Engineer: The target is the GspB C-terminal domain-containing protein of a Pseudomonadota type II secretion system: MRFSDLPVEVQVEIPKLQITVHAYSPVPKERLVGINDLLLREGGSVSPDLKLEQITPDGMVMTYKGYRFRRGVR

The starting binder is a nanobody, numbered sequentially along its chain: QVQLVETGGGLVQAGGSLRLSCAASGNIFSFDMMGWFRQAPGKQRELVAAITRDGSTNYADSVKGRFTISRDNTKGSVYLQMNSLKPEDTAVYYCAALYELGPDRWRMYWGRGTQVTVSS

Predicted structure:
């Protein structure tokens, strides 16, 4: 599911996310994503309800209030 | 609040050396990691080198053996010694500092960047 596939009321609750860093590696511990002024490993939270679940070679998978969605690096 | 100021950038011929310095204002002893990122035109910002509070280092493969990161906890500074520079090292270099907020989650502070240009 892409971000644009989420219900509109869910999309408006998610703040604008600027991806500042995206580093992928086959080694999970080396994966990092920068979002706004935060740097996260897999499992890190952007906010209490918004989690970075997985870092992929071309983006990431996030969860928000039980919705799981994909996001690119743009 | 926190400001990171890079110095030491400039124009250098291939094979030359530069030393970048980063001074942090505020309580710099509280940062868990400091490092350098770079961004060439049309590319994503990439990690160059990082150093933890206890001195552990990490380098991008493209700079291993040529670049050395160091940290002076008494002066609150981080440095990047860049040797054997190549034109492909041309980029804006950003100092970054990380403050741990929790598991797998850091506050990232960025400097304004300093231009490094390596001519052939």

Where do they meet?

Analyst: The binder's CDR3 loop runs along target residues Asp37 to Arg41, pairing backbone to backbone, while its framework residues Phe37 and Trp110 rest on target Val21. These structures and all effects on binding are a prediction model's estimates, not measurements. Each variant is compared with the parent sequence, the best design so far.

Engineer: In CDR3, Asp104 lies against target Arg41, with a backbone hydrogen bond and a salt bridge. Is Asp104 to Asn likely to reinforce the interaction?

Analyst: Yes, the prediction improves, and this becomes the parent sequence. Asn gives up the salt bridge, keeps the other Arg41 contacts and hydrogen-bonds to the backbone of target Glu42. A neutral amide may sit more comfortably beside that acidic residue.

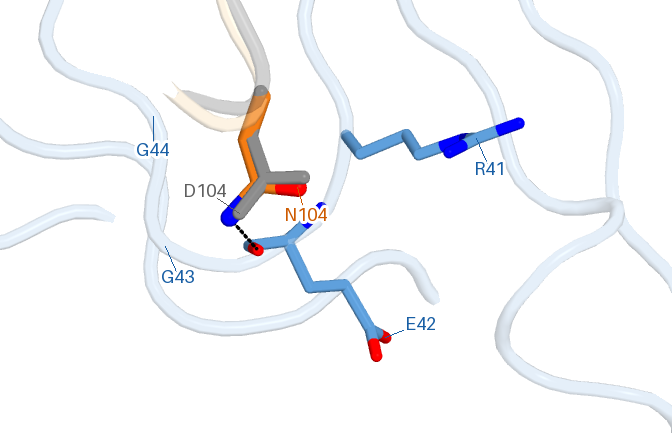
Asp104 to Asn near target Arg41 and Glu42, with the old side chain gray, the new one orange and target residues blue. The close-ups each come from a single predicted structure, whose polar contacts are dashed; a bond that most other predictions lack is treated as absent in the text.

Engineer: Pro103 grazes target Gly44, and Arg107 forms a salt bridge with target Asp37. Does combining Pro103 to Gly with Arg107 to Val make a poorer binder?

Analyst: Yes, far poorer in prediction, with no reliable placement on the target. The lost charge or a floppier loop could be responsible.

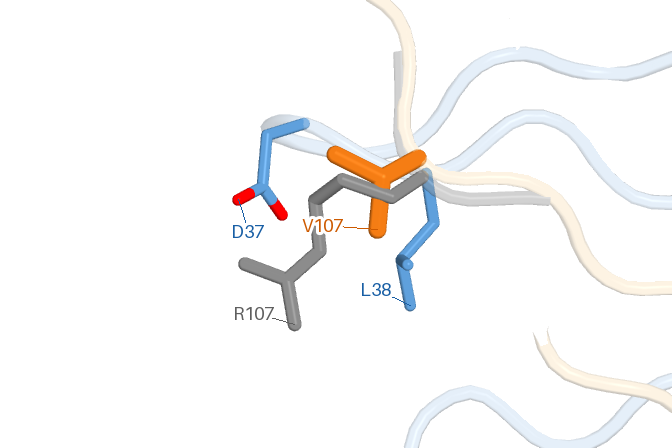
Arg107 to Val near target Asp37 and Leu38.

Engineer: Asn58 in CDR2 has no stable contact. Met108 in CDR3 bonds to target Asp37 through the backbone and leans on Leu39. Are Asn58 to Asp and Met108 to Ile worth keeping?

Analyst: Yes, predicted binding improves, and both join the parent sequence. Ile keeps the backbone bond and nestles against target Asp37, Leu38 and Leu39, although binder Gln44 loses target Val73 and binder Leu98 loses Leu39. Ile's branched shape may favor strand pairing, but Asp58 could also contribute.

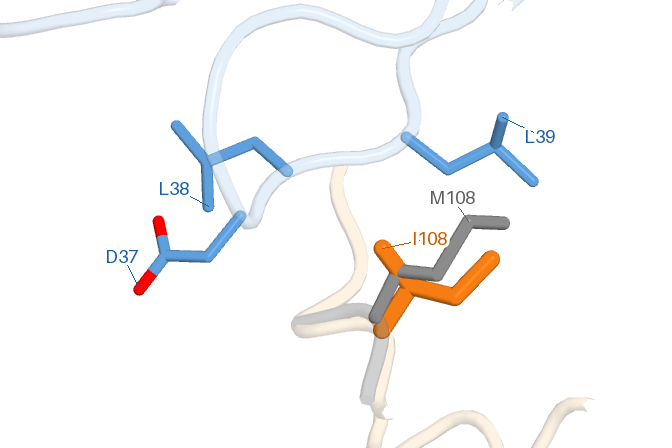
Met108 to Ile near target Asp37, Leu38 and Leu39.

Engineer: Arg107 still pairs with target Asp37. Would Arg107 to Pro reinforce the interaction?

Analyst: No, it is likely to undermine it severely, and no dependable pose emerges. Proline removes the positive charge and may distort the paired backbone.

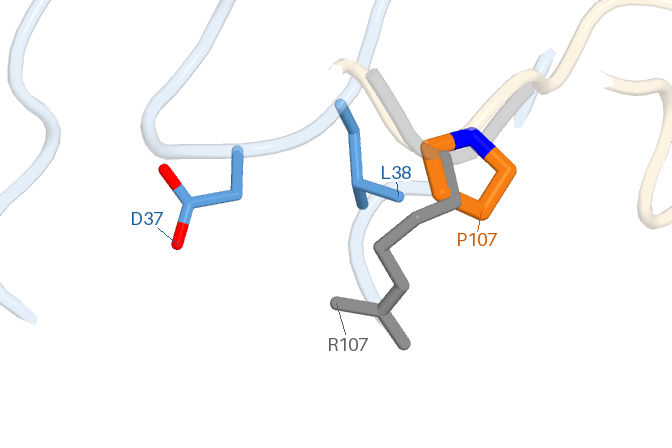
Arg107 to Pro near target Asp37 and Leu38.

Engineer: Leu101 in CDR3 brushes target Leu38, and Asn104 holds Arg41 and Glu42. Does Leu101 to Gln with Asn104 to Asp give a poorer binder?

Analyst: Yes, it is predicted to be poorer. Gln makes no lasting contact, though binder Arg105 now reaches Leu38. Asp loses the Glu42 bond without recovering its salt bridge, which may explain part of the decline.

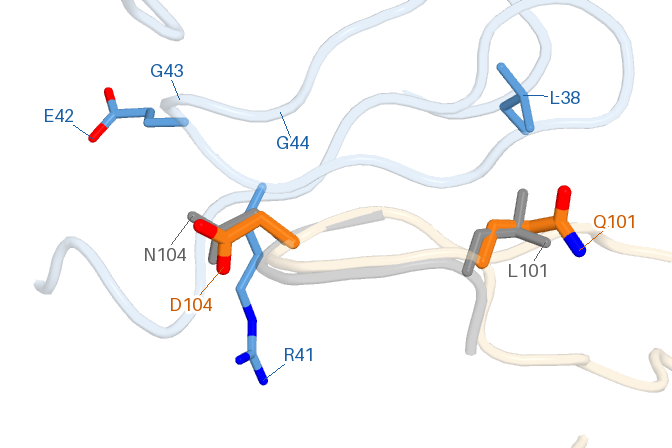
Leu101 to Gln and Asn104 to Asp near target Leu38, Arg41 and Glu42.

Engineer: Ile108 sits against target Asp37, Leu38 and Leu39. Would Ile108 to Lys be worth keeping?

Analyst: No, predicted binding falls sharply, and the model finds no convincing arrangement. Despite the nearby Asp37, a charged side chain probably suits these leucines badly.

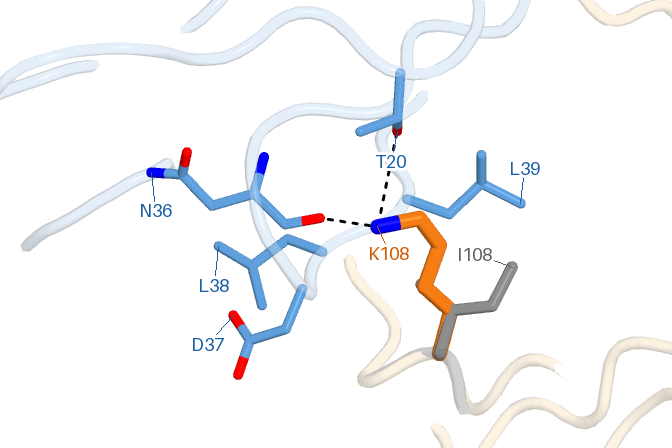
Ile108 to Lys near target Asp37, Leu38 and Leu39.

Engineer: Arg105 in CDR3 rests on target Leu40 and hydrogen-bonds to the Ser45 backbone. Would Arg105 to His, with Ile108 to Trp at the leucines, reinforce the interaction?

Analyst: No, it is likely much weakened, with no settled pose. Trp may be too bulky there, though His could share the blame.

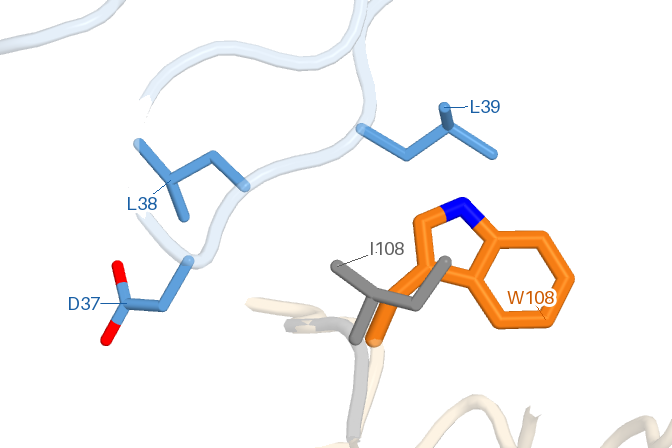
Ile108 to Trp, overlaid on the earlier design's pose, near target Asp37, Leu38 and Leu39.

Engineer: Asn104 bonds to target Glu42, and Arg105 to Ser45. Does Asn104 to Asp with Arg105 to Met make a poorer binder?

Analyst: Yes, the model expects a poorer one. Met stays on target Leu40, but the Glu42 and Ser45 bonds both disappear, and their costs cannot be separated here.

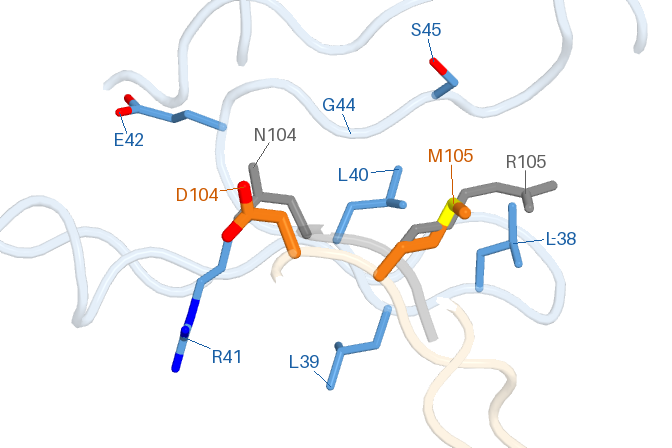
Asn104 to Asp and Arg105 to Met near target Leu40, Glu42 and Ser45.

Engineer: Starting from those same contacts, is Asn104 to Asp with Arg105 to Leu worth keeping?

Analyst: No, predicted binding declines. Leu touches target Leu38 as well as Leu40, but the same hydrogen bonds go. Every variant restoring Asp104 has lost ground, which makes it the common suspect.

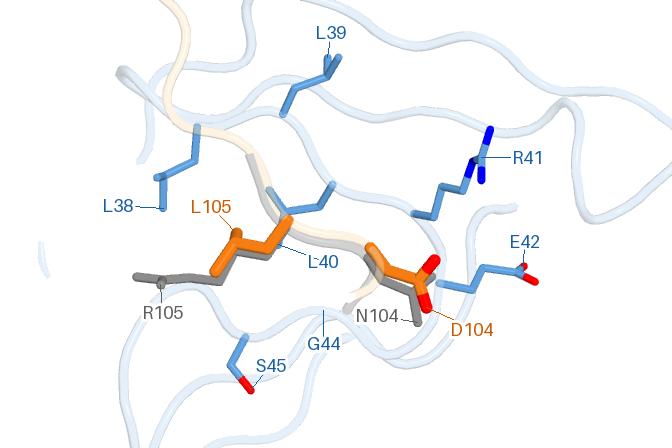
Asn104 to Asp and Arg105 to Leu near target Leu38, Leu40 and Glu42.

Engineer: Tyr99 in CDR3 has no regular partner, while Arg105 contacts target Leu40 and Ser45. Would Tyr99 to Asn with Arg105 to Ala reinforce the interaction?

Analyst: Yes, likely so, and both enter the parent sequence. Asn99 makes no consistent contact, and Ala only skims target Leu39 and Leu40. The contacts do not explain the gain, but Arg105's bond to Ser45 appears dispensable.

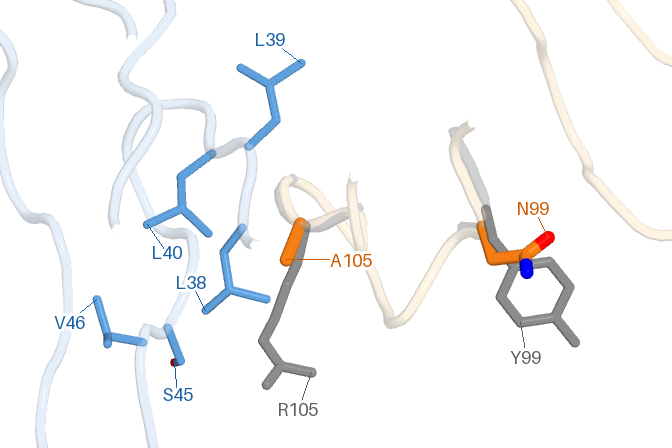
Tyr99 to Asn and Arg105 to Ala near target Leu39, Leu40 and Ser45.

Engineer: In this parent sequence, Ile108 touches target Asp37 and Leu38. Is the Ile108 to Tyr variant a poorer binder?

Analyst: Yes, much poorer by prediction, with no trustworthy pose. As with Trp, an aromatic ring may crowd the paired backbones.

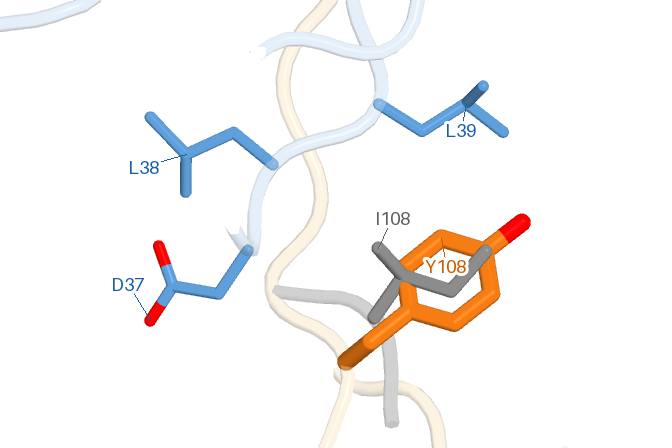
Ile108 to Tyr near target Asp37, Leu38 and Leu39.

Engineer: At that same spot, would Ile108 to Leu be worth keeping?

Analyst: No, modelled binding declines. Leu retains the backbone bond and the Leu38 contact, but packs against target Leu39 instead of Asp37. The two are equal in size, so the position of the branch probably matters.

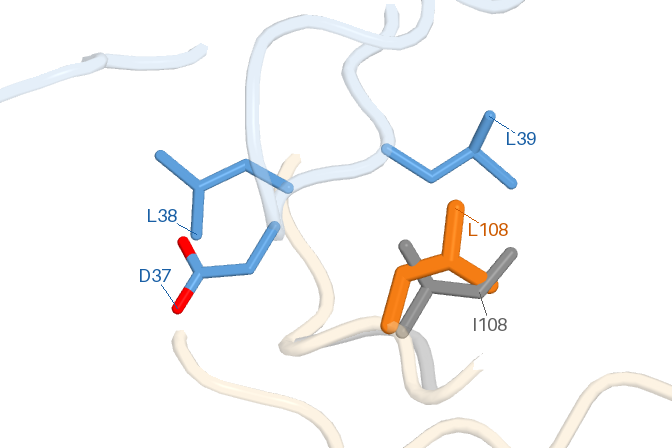
Ile108 to Leu near target Asp37, Leu38 and Leu39.

Engineer: Arg107 lies against target Asp37 in its salt bridge. Would Arg107 to Lys reinforce the interaction?

Analyst: No, it is likely left about as is, and the parent sequence keeps Arg. Lys preserves both the packing and the salt bridge, suggesting that either long, positive side chain serves.

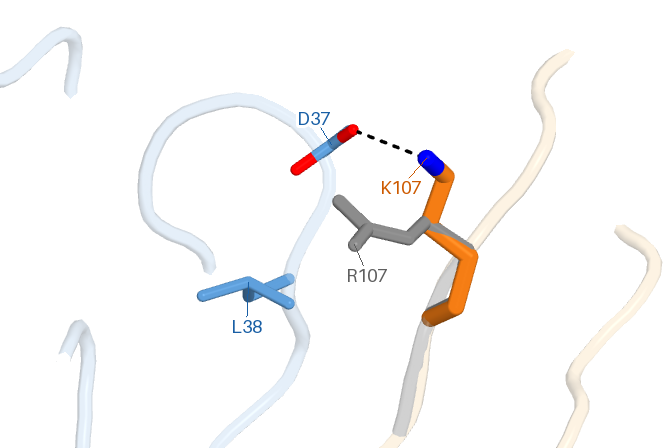
Arg107 to Lys near target Asp37 and Leu38.

Engineer: Trp106 in CDR3 pairs with the backbone of target Leu39 and covers Leu39 and Arg41. Is the Trp106 to Glu variant a poorer binder?

Analyst: Yes, it is predicted to be far poorer. The backbone bond survives and binder Trp110 picks up target Thr20, but Glu packs against neither old partner and forms no salt bridge with Arg41. The broad ring seems to be what this surface needs.

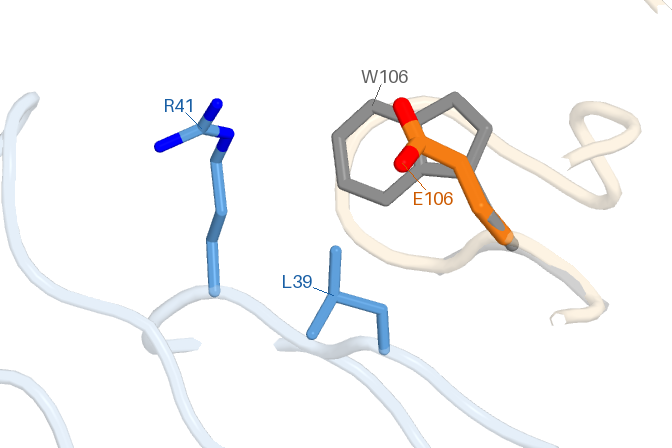
Trp106 to Glu near target Leu39 and Arg41.

Engineer: Asn104 now contacts target Arg41, Glu42 and Gly43, and Ile108 contacts Asp37 and Leu38. Are Asn104 to Gln and Ile108 to Arg worth keeping?

Analyst: No, predicted binding drops steeply, leaving no credible pose. Arg108 echoes the result with Lys108, though the longer amide at 104 may also fit poorly.

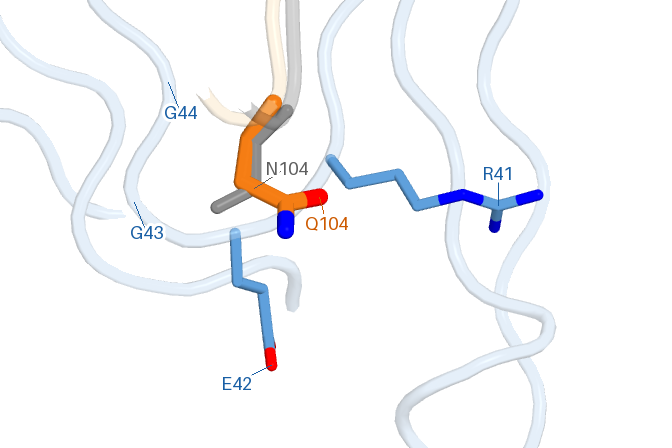
Asn104 to Gln near target Arg41, Glu42 and Gly43.

Engineer: Met33 in CDR1 has no persistent contact, and Trp106 spans target Leu39 and Arg41. Would Met33 to Phe with Trp106 to Leu reinforce the interaction?

Analyst: No, they likely undermine it. Phe finds no steady partner. Leu keeps the backbone bond and packing with Leu39 but misses Arg41, so it may replace only part of the ring's surface.

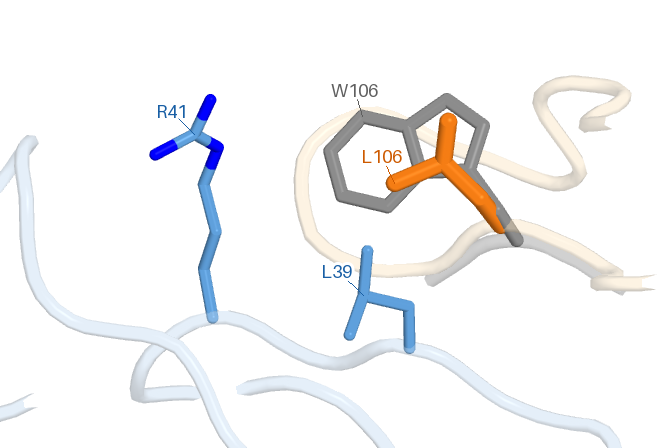
Trp106 to Leu near target Leu39 and Arg41.

Engineer: With Trp106 on target Leu39 and Arg41, and Arg107 on Asp37, does Trp106 to Ile plus Arg107 to Tyr make a poorer binder?

Analyst: Yes, a far poorer one in the model. Ile106 keeps only the backbone bond. Tyr touches and hydrogen-bonds to Asp37, but the salt bridge is gone. Binder Ile108 regains target Leu39, apparently too little to offset these losses.

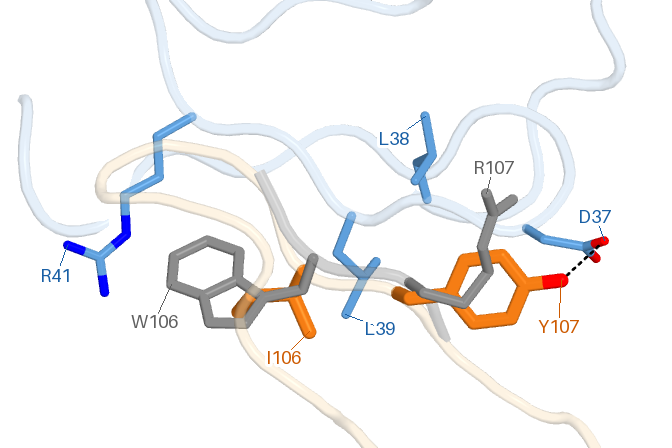
Trp106 to Ile and Arg107 to Tyr near target Asp37, Leu39 and Arg41.

Engineer: Ile108 remains against target Asp37 and Leu38. Would Ile108 to Thr be worth keeping?

Analyst: No, expected binding declines. The backbone bond holds, but Thr packs only against target Leu39, which binder Leu98 also regains. Thr branches like Ile, yet is probably too small and polar to replace it.

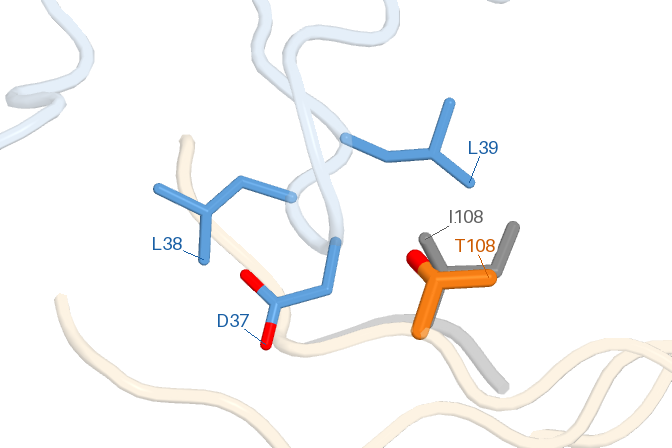
Ile108 to Thr near target Asp37, Leu38 and Leu39.

Engineer: Which design is best overall?

Analyst: The one carrying Asn58 to Asp, Tyr99 to Asn, Asp104 to Asn, Arg105 to Ala and Met108 to Ile. It is predicted to bind far better than the start, with moderate confidence in the interface. Its sequence is: QVQLVETGGGLVQAGGSLRLSCAASGNIFSFDMMGWFRQAPGKQRELVAAITRDGSTDYADSVKGRFTISRDNTKGSVYLQMNSLKPEDTAVYYCAALNELGPNAWRIYWGRGTQVTVSS

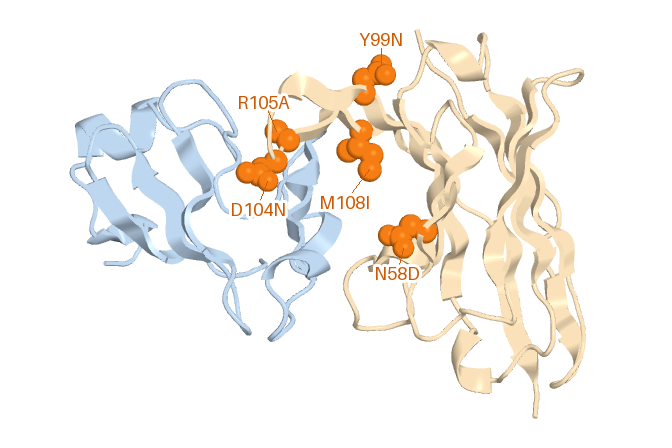
The final complex, with the target pale blue, the binder pale orange and changed side chains as orange spheres.

Engineer: What does this target want from a binder?

Analyst: The predictions favor a CDR3 whose positions 104, 106 and 108 pair with the backbones of target Arg41, Leu39 and Asp37. They favor Asn at 104 to reach Glu42, Trp at 106 to cover Leu39 and Arg41, Arg or Lys at 107 for Asp37, and a compact, branched Ile at 108 against Asp37 and Leu38. Position 105 can be small. Binder Phe37, Gln44 and Trp110 add framework contacts around target Val21, though they remain untested. The predictions argue against Asp at 104, smaller side chains at 106, losing the positive charge at 107, and charged or aromatic residues at 108.